# Mutating a minibinder against a Roadblock/LAMTOR2 domain protein

The target is a Roadblock/LAMTOR2 domain-containing protein from Nitrososphaera.

Target sequence: MAEAKQFCADVLALDPSIRFAGVADSTGMSVHFVYRDGLVPLLSQEETVKSMLQAVLRSGTRVTLENKLGECAYTLSLYKKVKRVTIPLRPPTTSRPNAILMISLDANVNHDAVIDGKVMPFLQQARLEL

Starting binder sequence: SVKKEIREYVKEILKELGVKVKSEEDFKEKAKYYAKNFPVVKRLLLIEMKQLVKENNLSPEEIKELGKELEYLEELFDEVEEAVANQ

A model of the two together, with the target as the first chain:
């Protein structure tokens, strides 16, 4: 709980273009998120929770393809006002994700630079520390 | 109608899960099963139901009537009713 919120804060700190970081477990019972300081959220709190739960549902469906396609690294959705990325979070001992990380980026940022250059390496380092 | 919107949302969720529905009876059985046994489904349905109740200004009597019409989701309507009463 406090750990999940701190994890989201750590992700948020990786780049100034990150608007939002949220984590939800695969059951949908735990949802936590933080917004960049001073940001007026585009979605209400309830809309944000619903959106994250929908992403959990979709992530579960994608897992069924992984024995043929390999592990899904992340998905990207491009909106006019925001870029959204959903990343499966996988325990060190298994390839099956137990959570998702959702990130919202400023619309005009080079998302490859942020996600591949900063977020994914951070996640790989965090996985190795335990 | 709110009834129709809830029903269509359940169909969307089942479709997203890759669940095939063979008949109306099968639909009701699967809707009840997933709402009871999959917390993410239950939580999504509750959020949508509360949102629709609020957007349409449904009275407690109208919420009870919806629960009777959508009996396969009855347990969820008990929670919706409780949530509205606590506002």
């Amino acid at each position: 709980m406090a750990e999940a919120k701190q994890f989201c804060a750590d992700v948020l700190a990786l780049d100034p273009s990150i608007r939002f970081a949220g984590v939800a477990d695969s059951t949908g019972m735990s949802v936590h998120f933080v917004y960049r300081d001073g940001l007026v959220p585009l979605l209400s709190q309830e809309e944000t929770v619903k959106s994250m739960l929908q992403a959990v549902l979709r992530s579960g469906t994608r897992v069924t393809l992984e024995n043929k396609l390999g592990e899904c690294a992340y998905t990207l959705s491009l909106y006019k006002k925001v870029k959204r990325v959903t990343i499966p979070l996988r325990p060190p001992t298994t390839s099956r994700p137990n959570a998702i990380l959702m990130i919202s980026l400023d619309a005009n940022v080079n998302h490859d630079a942020v996600i591949d250059g900063k977020v994914m390496p951070f996640l790989q380092q965090a996985r190795l520390e335990l | 109608s709110v009834k129709k919107e809830i029903r269509e949302y359940v169909k969307e969720i089942l479709k997203e899960l890759g669940v095939k529905v063979k008949s109306e009876e099968d639909f009701k059985e699967k809707a009840k099963y997933y709402a009871k046994n999959f917390p993410v489904v239950k939580r999504l349905l509750l959020i949508e139901m509360k949102q629709l109740v609020k957007e349409n200004n449904l009275s407690p009597e109208e919420i009870k009537e919806l629960g009777k019409e959508l009996e396969y989701l009855e347990e969820l309507f008990d929670e919706v009713e409780e949530a509205v009463a606590n506002q």

Every structure and binding outcome here is predicted by computation, not measured.

## Step 1: E16D/L17A/I47A

The E16D/L17A/I47A variant is predicted to perform on par with the starting binder, which remains our template, the best design so far. On binder helix 1, D16 adds a salt bridge to target R58, and A17 adds a backbone hydrogen bond to target T61. On helix 3, A47 still touches target K50 but no longer reaches E46. The gains and the loss may cancel.

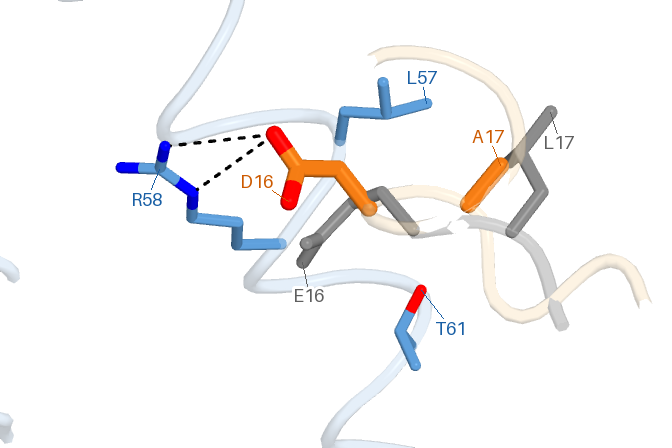
E16D and L17A beside target L57, R58 and T61, with old side chains gray, new ones orange and target residues blue. Only one of the repeated predictions is pictured each time, with dashes for its possible hydrogen bonds; some don't hold up in repeat predictions, and the text doesn't count them.

## Step 2: Y9R/I47Q

With Y9R/I47Q, predicted binding goes down. Binder Y9, on helix 1, only grazes target K50 and Q54, whereas arginine puts a positive charge near that lysine. Q47 gives up the isoleucine's packing against target E46 and K50. Charge repulsion and lost packing could both contribute.

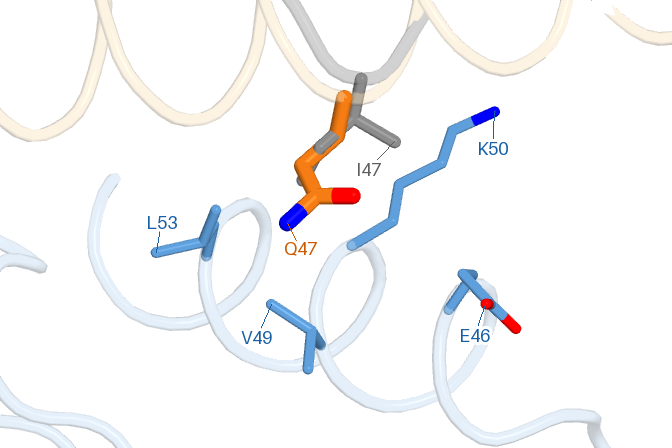
I47Q beside target E46, V49, K50 and L53.

## Step 3: R43W/L44M/Q51N

The computed effect of R43W/L44M/Q51N on binding is unfavorable. In the template's helix 3, R43 hydrogen-bonds to the backbone of target G28, both R43 and L44 lie against target L53, and Q51 hardly participates. The variant cannot be placed reliably, so its contacts are unknown, but a rigid tryptophan may be unable to reproduce the arginine's hydrogen bond.

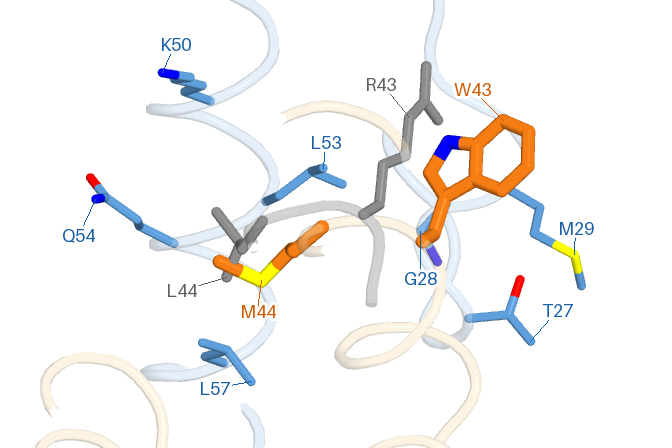
R43W and L44M with target T27, G28, M29, K50, L53, Q54 and L57.

## Step 4: Y9E/E16D/V40A

The modelled complex with Y9E/E16D/V40A is likely tighter, and this variant becomes the template. Binder E9 forms a salt bridge with target K50, as D16 does with target R58. A40 loses the valine's packing against target L53 and V56 but keeps its backbone hydrogen bond to T27. Binder I13 and V41 now meet target L57, and binder L17 gains a backbone hydrogen bond to target T61.

Pairing acids with the target's positive charges plausibly helps. However, the D16 bridge also appears in step 1 without a net gain, and no single mutation can take the credit.

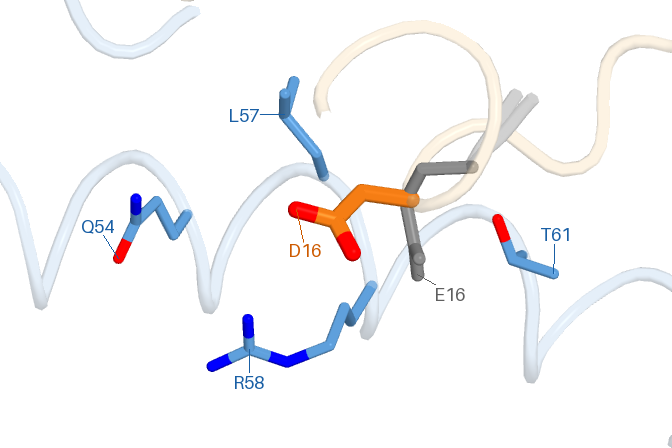
E16D beside target Q54, L57, R58 and T61.

## Step 5: E9S/P39Q/E48Y

The E9S/P39Q/E48Y variant is predicted to perform far worse than the template, and has no dependable bound structure. The mutations remove the acids that pair with target K50, along with a helix 3 proline that rests against target T27 and M29. Either loss could matter.

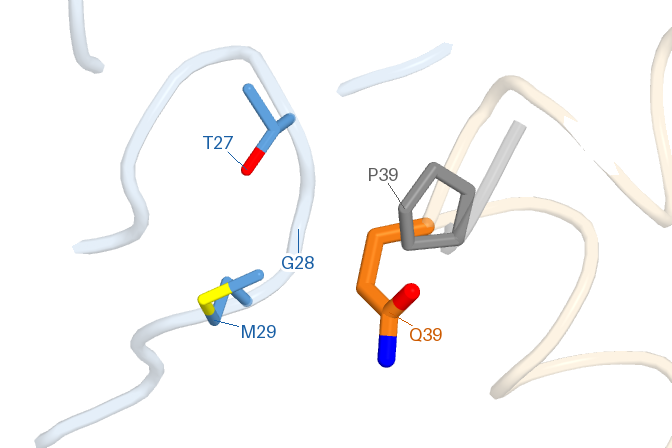
P39Q beside target T27, G28 and M29.

## Step 6: E9N/D16S/L17T

With E9N/D16S/L17T, computed binding falls. The neutral N9 and S16 lose the salt bridges to target K50 and R58, while T17 keeps the leucine's contacts with target L57 and T61. Binder I13 leaves target L57 as binder F38 moves against it. The missing charge pairs are the simplest explanation, consistent with step 4.

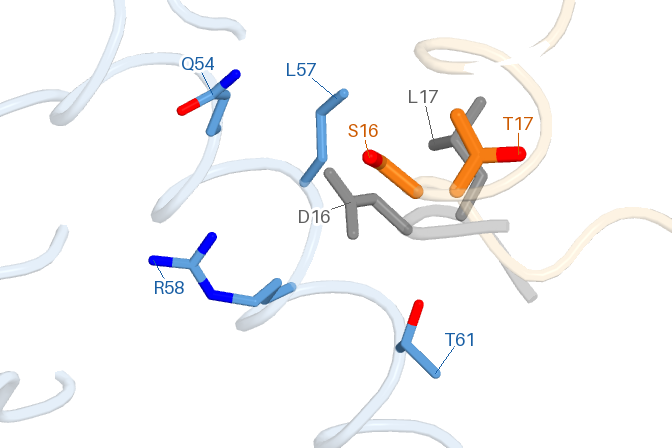
D16S and L17T beside target Q54, L57, R58 and T61.

## Step 7: G18Y/L44E/I47A

The predicted effect of G18Y/L44E/I47A is strongly unfavorable, and the variant's position on the target is uncertain. Template L44 nestles among target K50, L53, Q54 and L57, and burying a glutamate beside those leucines is probably costly. The other mutations replace a loop glycine whose backbone bonds to target T61 and shorten the lightly engaged I47.

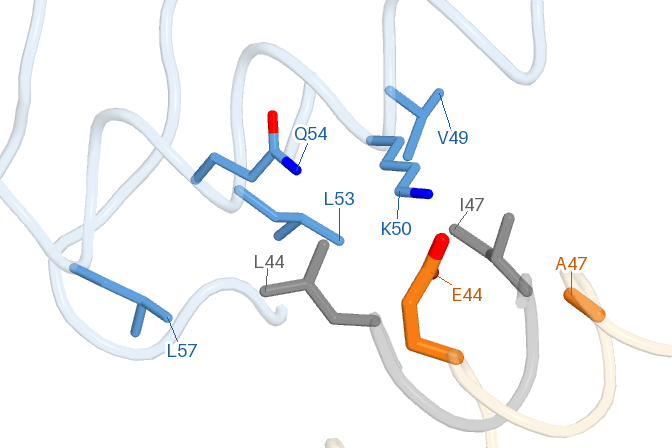
L44E and I47A laid onto the template's pose, with target V49, K50, L53, Q54 and L57.

## Step 8: I47V/E81R

The modelled complex with I47V/E81R is likely looser than the template's. Binder position 47 makes only glancing contact with either side chain, and position 81, on helix 5, makes no lasting contact before or after. Binder D16 and L44 slip off target L57, while binder R43 gains contacts with target M29 and V31. These mixed shifts do not clearly explain the result.

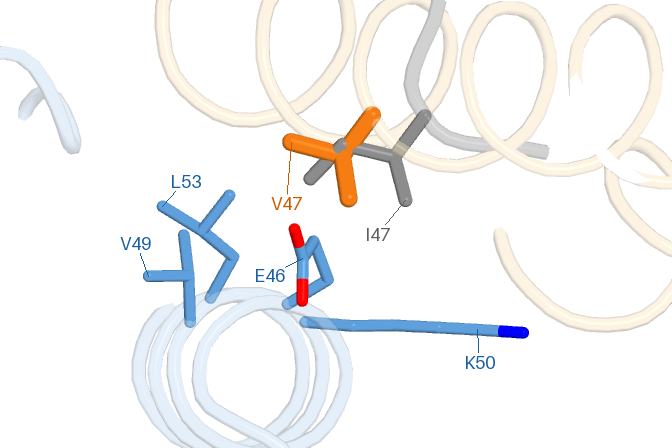
I47V beside target E46, V49, K50 and L53.

## Step 9: L17R/P39A/I47Y

The L17R/P39A/I47Y variant is expected to perform much worse than the template, and no trustworthy arrangement emerges. Template L17 lies against target L57, so arginine would bring a charge to a hydrophobic spot. P39A removes the ring that meets target T27 and M29, and I47Y might crowd the target's helix.

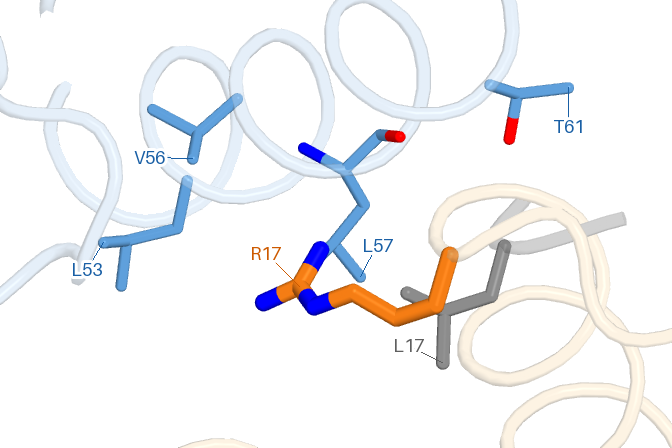
L17R laid onto the template's pose, with target L53, V56, L57 and T61.

## Step 10: V41K/R43I/E48M

With V41K/R43I/E48M, predicted binding drops sharply. The new contacts cannot be established, but the old ones suggest several costs. K41 puts a charge where valine meets target L57, the I43 side chain cannot hydrogen-bond to target G28, and M48 cannot form a salt bridge with target K50.

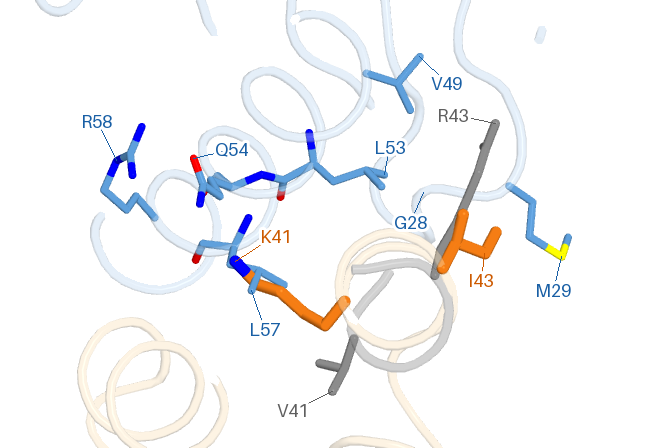
R43I and V41K laid onto the template's pose, with target G28, M29, V49, L53, Q54, L57 and R58.

## Step 11: F38N/E48A/Q51M

The computed effect of F38N/E48A/Q51M is strongly favorable, making this variant the new template. M51 packs against target E46, where glutamine had no stable contact, and N38, in a binder loop, now brushes target L57. A48 gives up its salt bridge to target K50, and binder D16 and L44 lose their packing against target L57.

These contacts do not account for so large a gain. They do show that the E48 bridge is dispensable in this combination, perhaps because binder E9 already pairs with the same lysine.

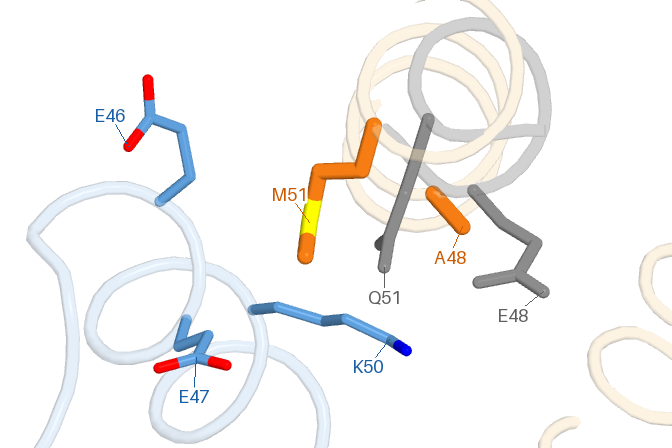
Q51M and E48A beside target E46, E47 and K50.

## Step 12: S23G/L44I

The predicted complex with S23G/L44I is likely tighter, and both mutations join the template. I44 keeps the leucine's contacts with target K50, L53 and Q54 and also reaches L57. Binder D16 returns to target L57, and binder I47 settles against target K50. Isoleucine branches closer to the backbone and may fit this surface better. Loop position 23 stays out of the interface, though an indirect contribution cannot be excluded.

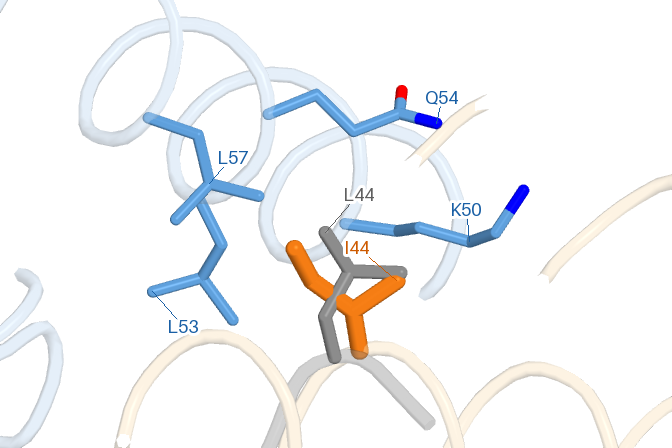
L44I beside target K50, L53, Q54 and L57.

## Step 13: G18A/N38H

The G18A/N38H variant is predicted to perform about as well as the template, which is kept. Before and after, these binder loop positions only skim target T61 and L57, respectively, which may explain their tolerance. Binder L17 loses its backbone hydrogen bond to target T61 without an evident net cost.

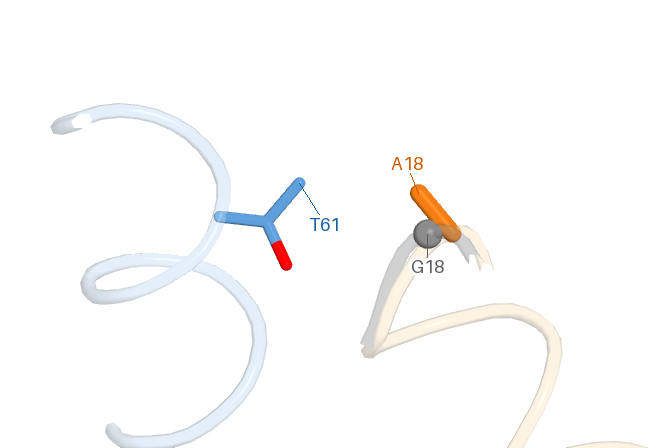
G18A beside target T61.

## Step 14: E12H/R43H/I47Q

With E12H/R43H/I47Q, computed binding falls steeply, and the binder has no well-defined placement. Template E12 makes no lasting contact, but R43 hydrogen-bonds to the backbone of target G28 and M29, and I47 covers target E46, V49 and K50. Histidine is probably too short to stand in for the arginine, and polar glutamine may pack less well than isoleucine.

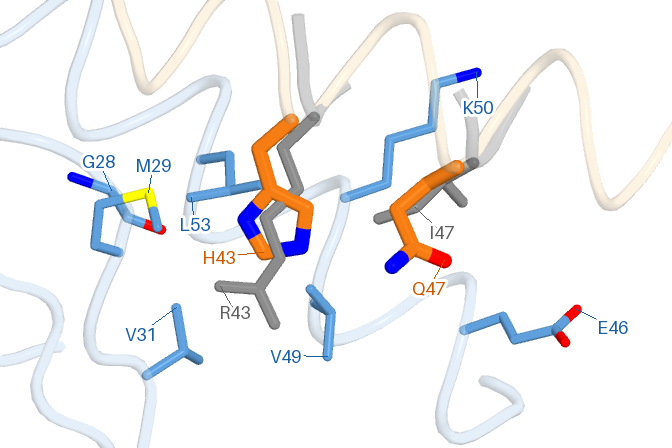
R43H and I47Q with target G28, M29, V31, E46, V49, K50 and L53.

## Step 15: I47F/A48S/M51R

The predicted effect of I47F/A48S/M51R is highly unfavorable. F47 keeps contact with target V49 but trades E46 and K50 for L53. S48 gains a hydrogen bond to target K50, while R51, replacing a methionine that now only grazes target E46 and E47, brings a positive charge close to that lysine. Repulsion, as suspected in step 2, and altered packing may outweigh the new bond.

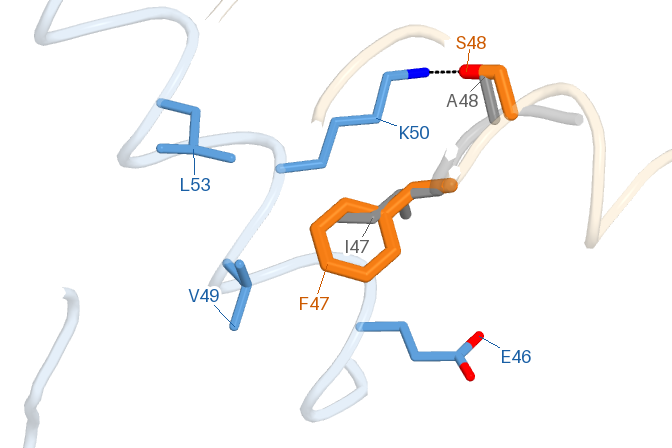
I47F and A48S beside target E46, V49, K50 and L53.

## Step 16: D16I/I47V/M51L

The modelled complex with D16I/I47V/M51L is likely much looser than the template's. I16 lies against target Q54, L57 and R58 but loses the aspartate's salt bridge, and binder positions 16 and 17 both lose their backbone hydrogen bonds to target T61. The smaller V47 retains only target E46, which L51 also meets. Binder E12 now pairs with target R58, and binder E9 hydrogen-bonds to target Q54, but these gains apparently do not compensate.

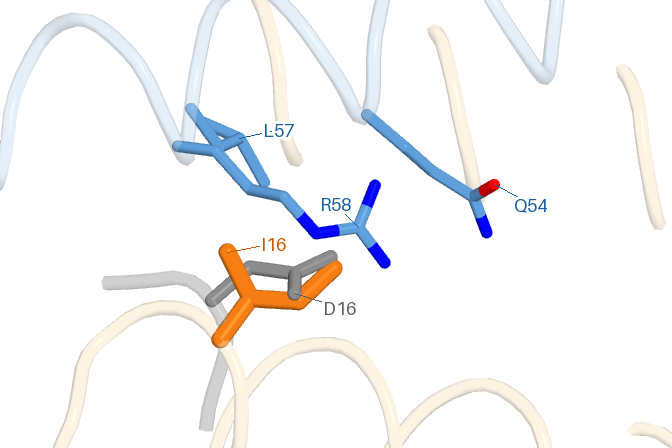
D16I beside target Q54, L57 and R58.

## Step 17: E9D/E12H/I44S

The E9D/E12H/I44S variant is predicted to perform far worse than the template, with no reliable model of the complex. Small, polar serine probably cannot replace the isoleucine's packing against target L53 and L57. D9 keeps its charge but may be too short to reach target K50. Template E12 has no stable contact to lose.

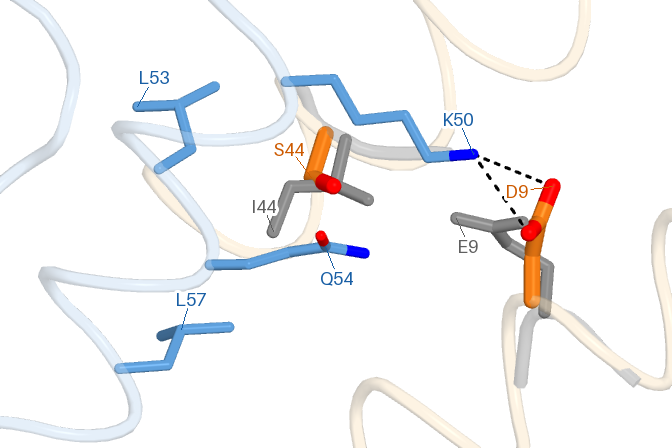
I44S and E9D beside target K50, L53, Q54 and L57.

## The best design and what the predictions favor

The best design is the template from step 12, carrying Y9E/E16D/S23G/F38N/V40A/L44I/E48A/Q51M. It is predicted to bind far better than the starting binder, and its interface is modelled with confidence.

Final binder sequence: SVKKEIREEVKEILKDLGVKVKGEEDFKEKAKYYAKNNPAVKRILLIAMKMLVKENNLSPEEIKELGKELEYLEELFDEVEEAVANQ

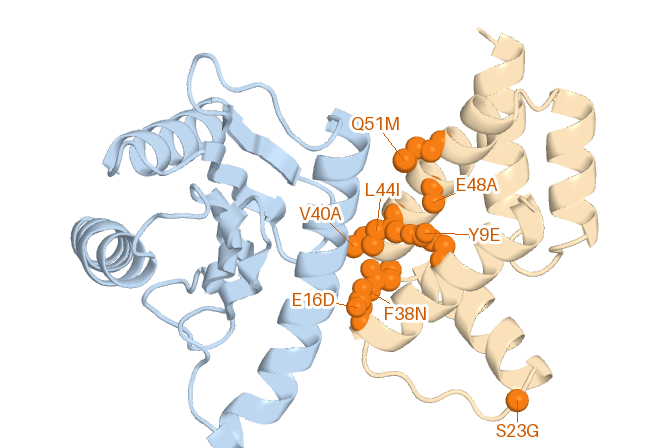
The whole final complex, with the target pale blue, the binder pale orange and side chains that differ from the start as orange spheres.

Because every step combines mutations, the preferences of individual positions are inferences. The predictions favor a hydrophobic center against the target's helix, with binder I44 against target L53 and L57, binder L17 and V41 against target L57, and binder I47 against target E46, V49 and K50. Alanine is tolerated at binder positions 17 and 47 in step 1, but no variant that replaces either improves on its template.

Around that center, they favor acids facing the target's positive charges: binder E9 for target K50 and binder D16 for target R58. At the target's loop, they favor binder P39 against target M29, a backbone hydrogen bond from binder position 40 to target T27, for which alanine suffices, and the long binder R43 reaching the backbone of target G28 and M29. Binder N38, A48 and M51 are favored as a group, although their contacts do not reveal why.

The predictions argue against positive charge near target K50 from binder positions 9 or 51, against charged or small polar side chains at binder positions 17, 41 and 44, and against giving up binder R43 or the acids at positions 9 and 16.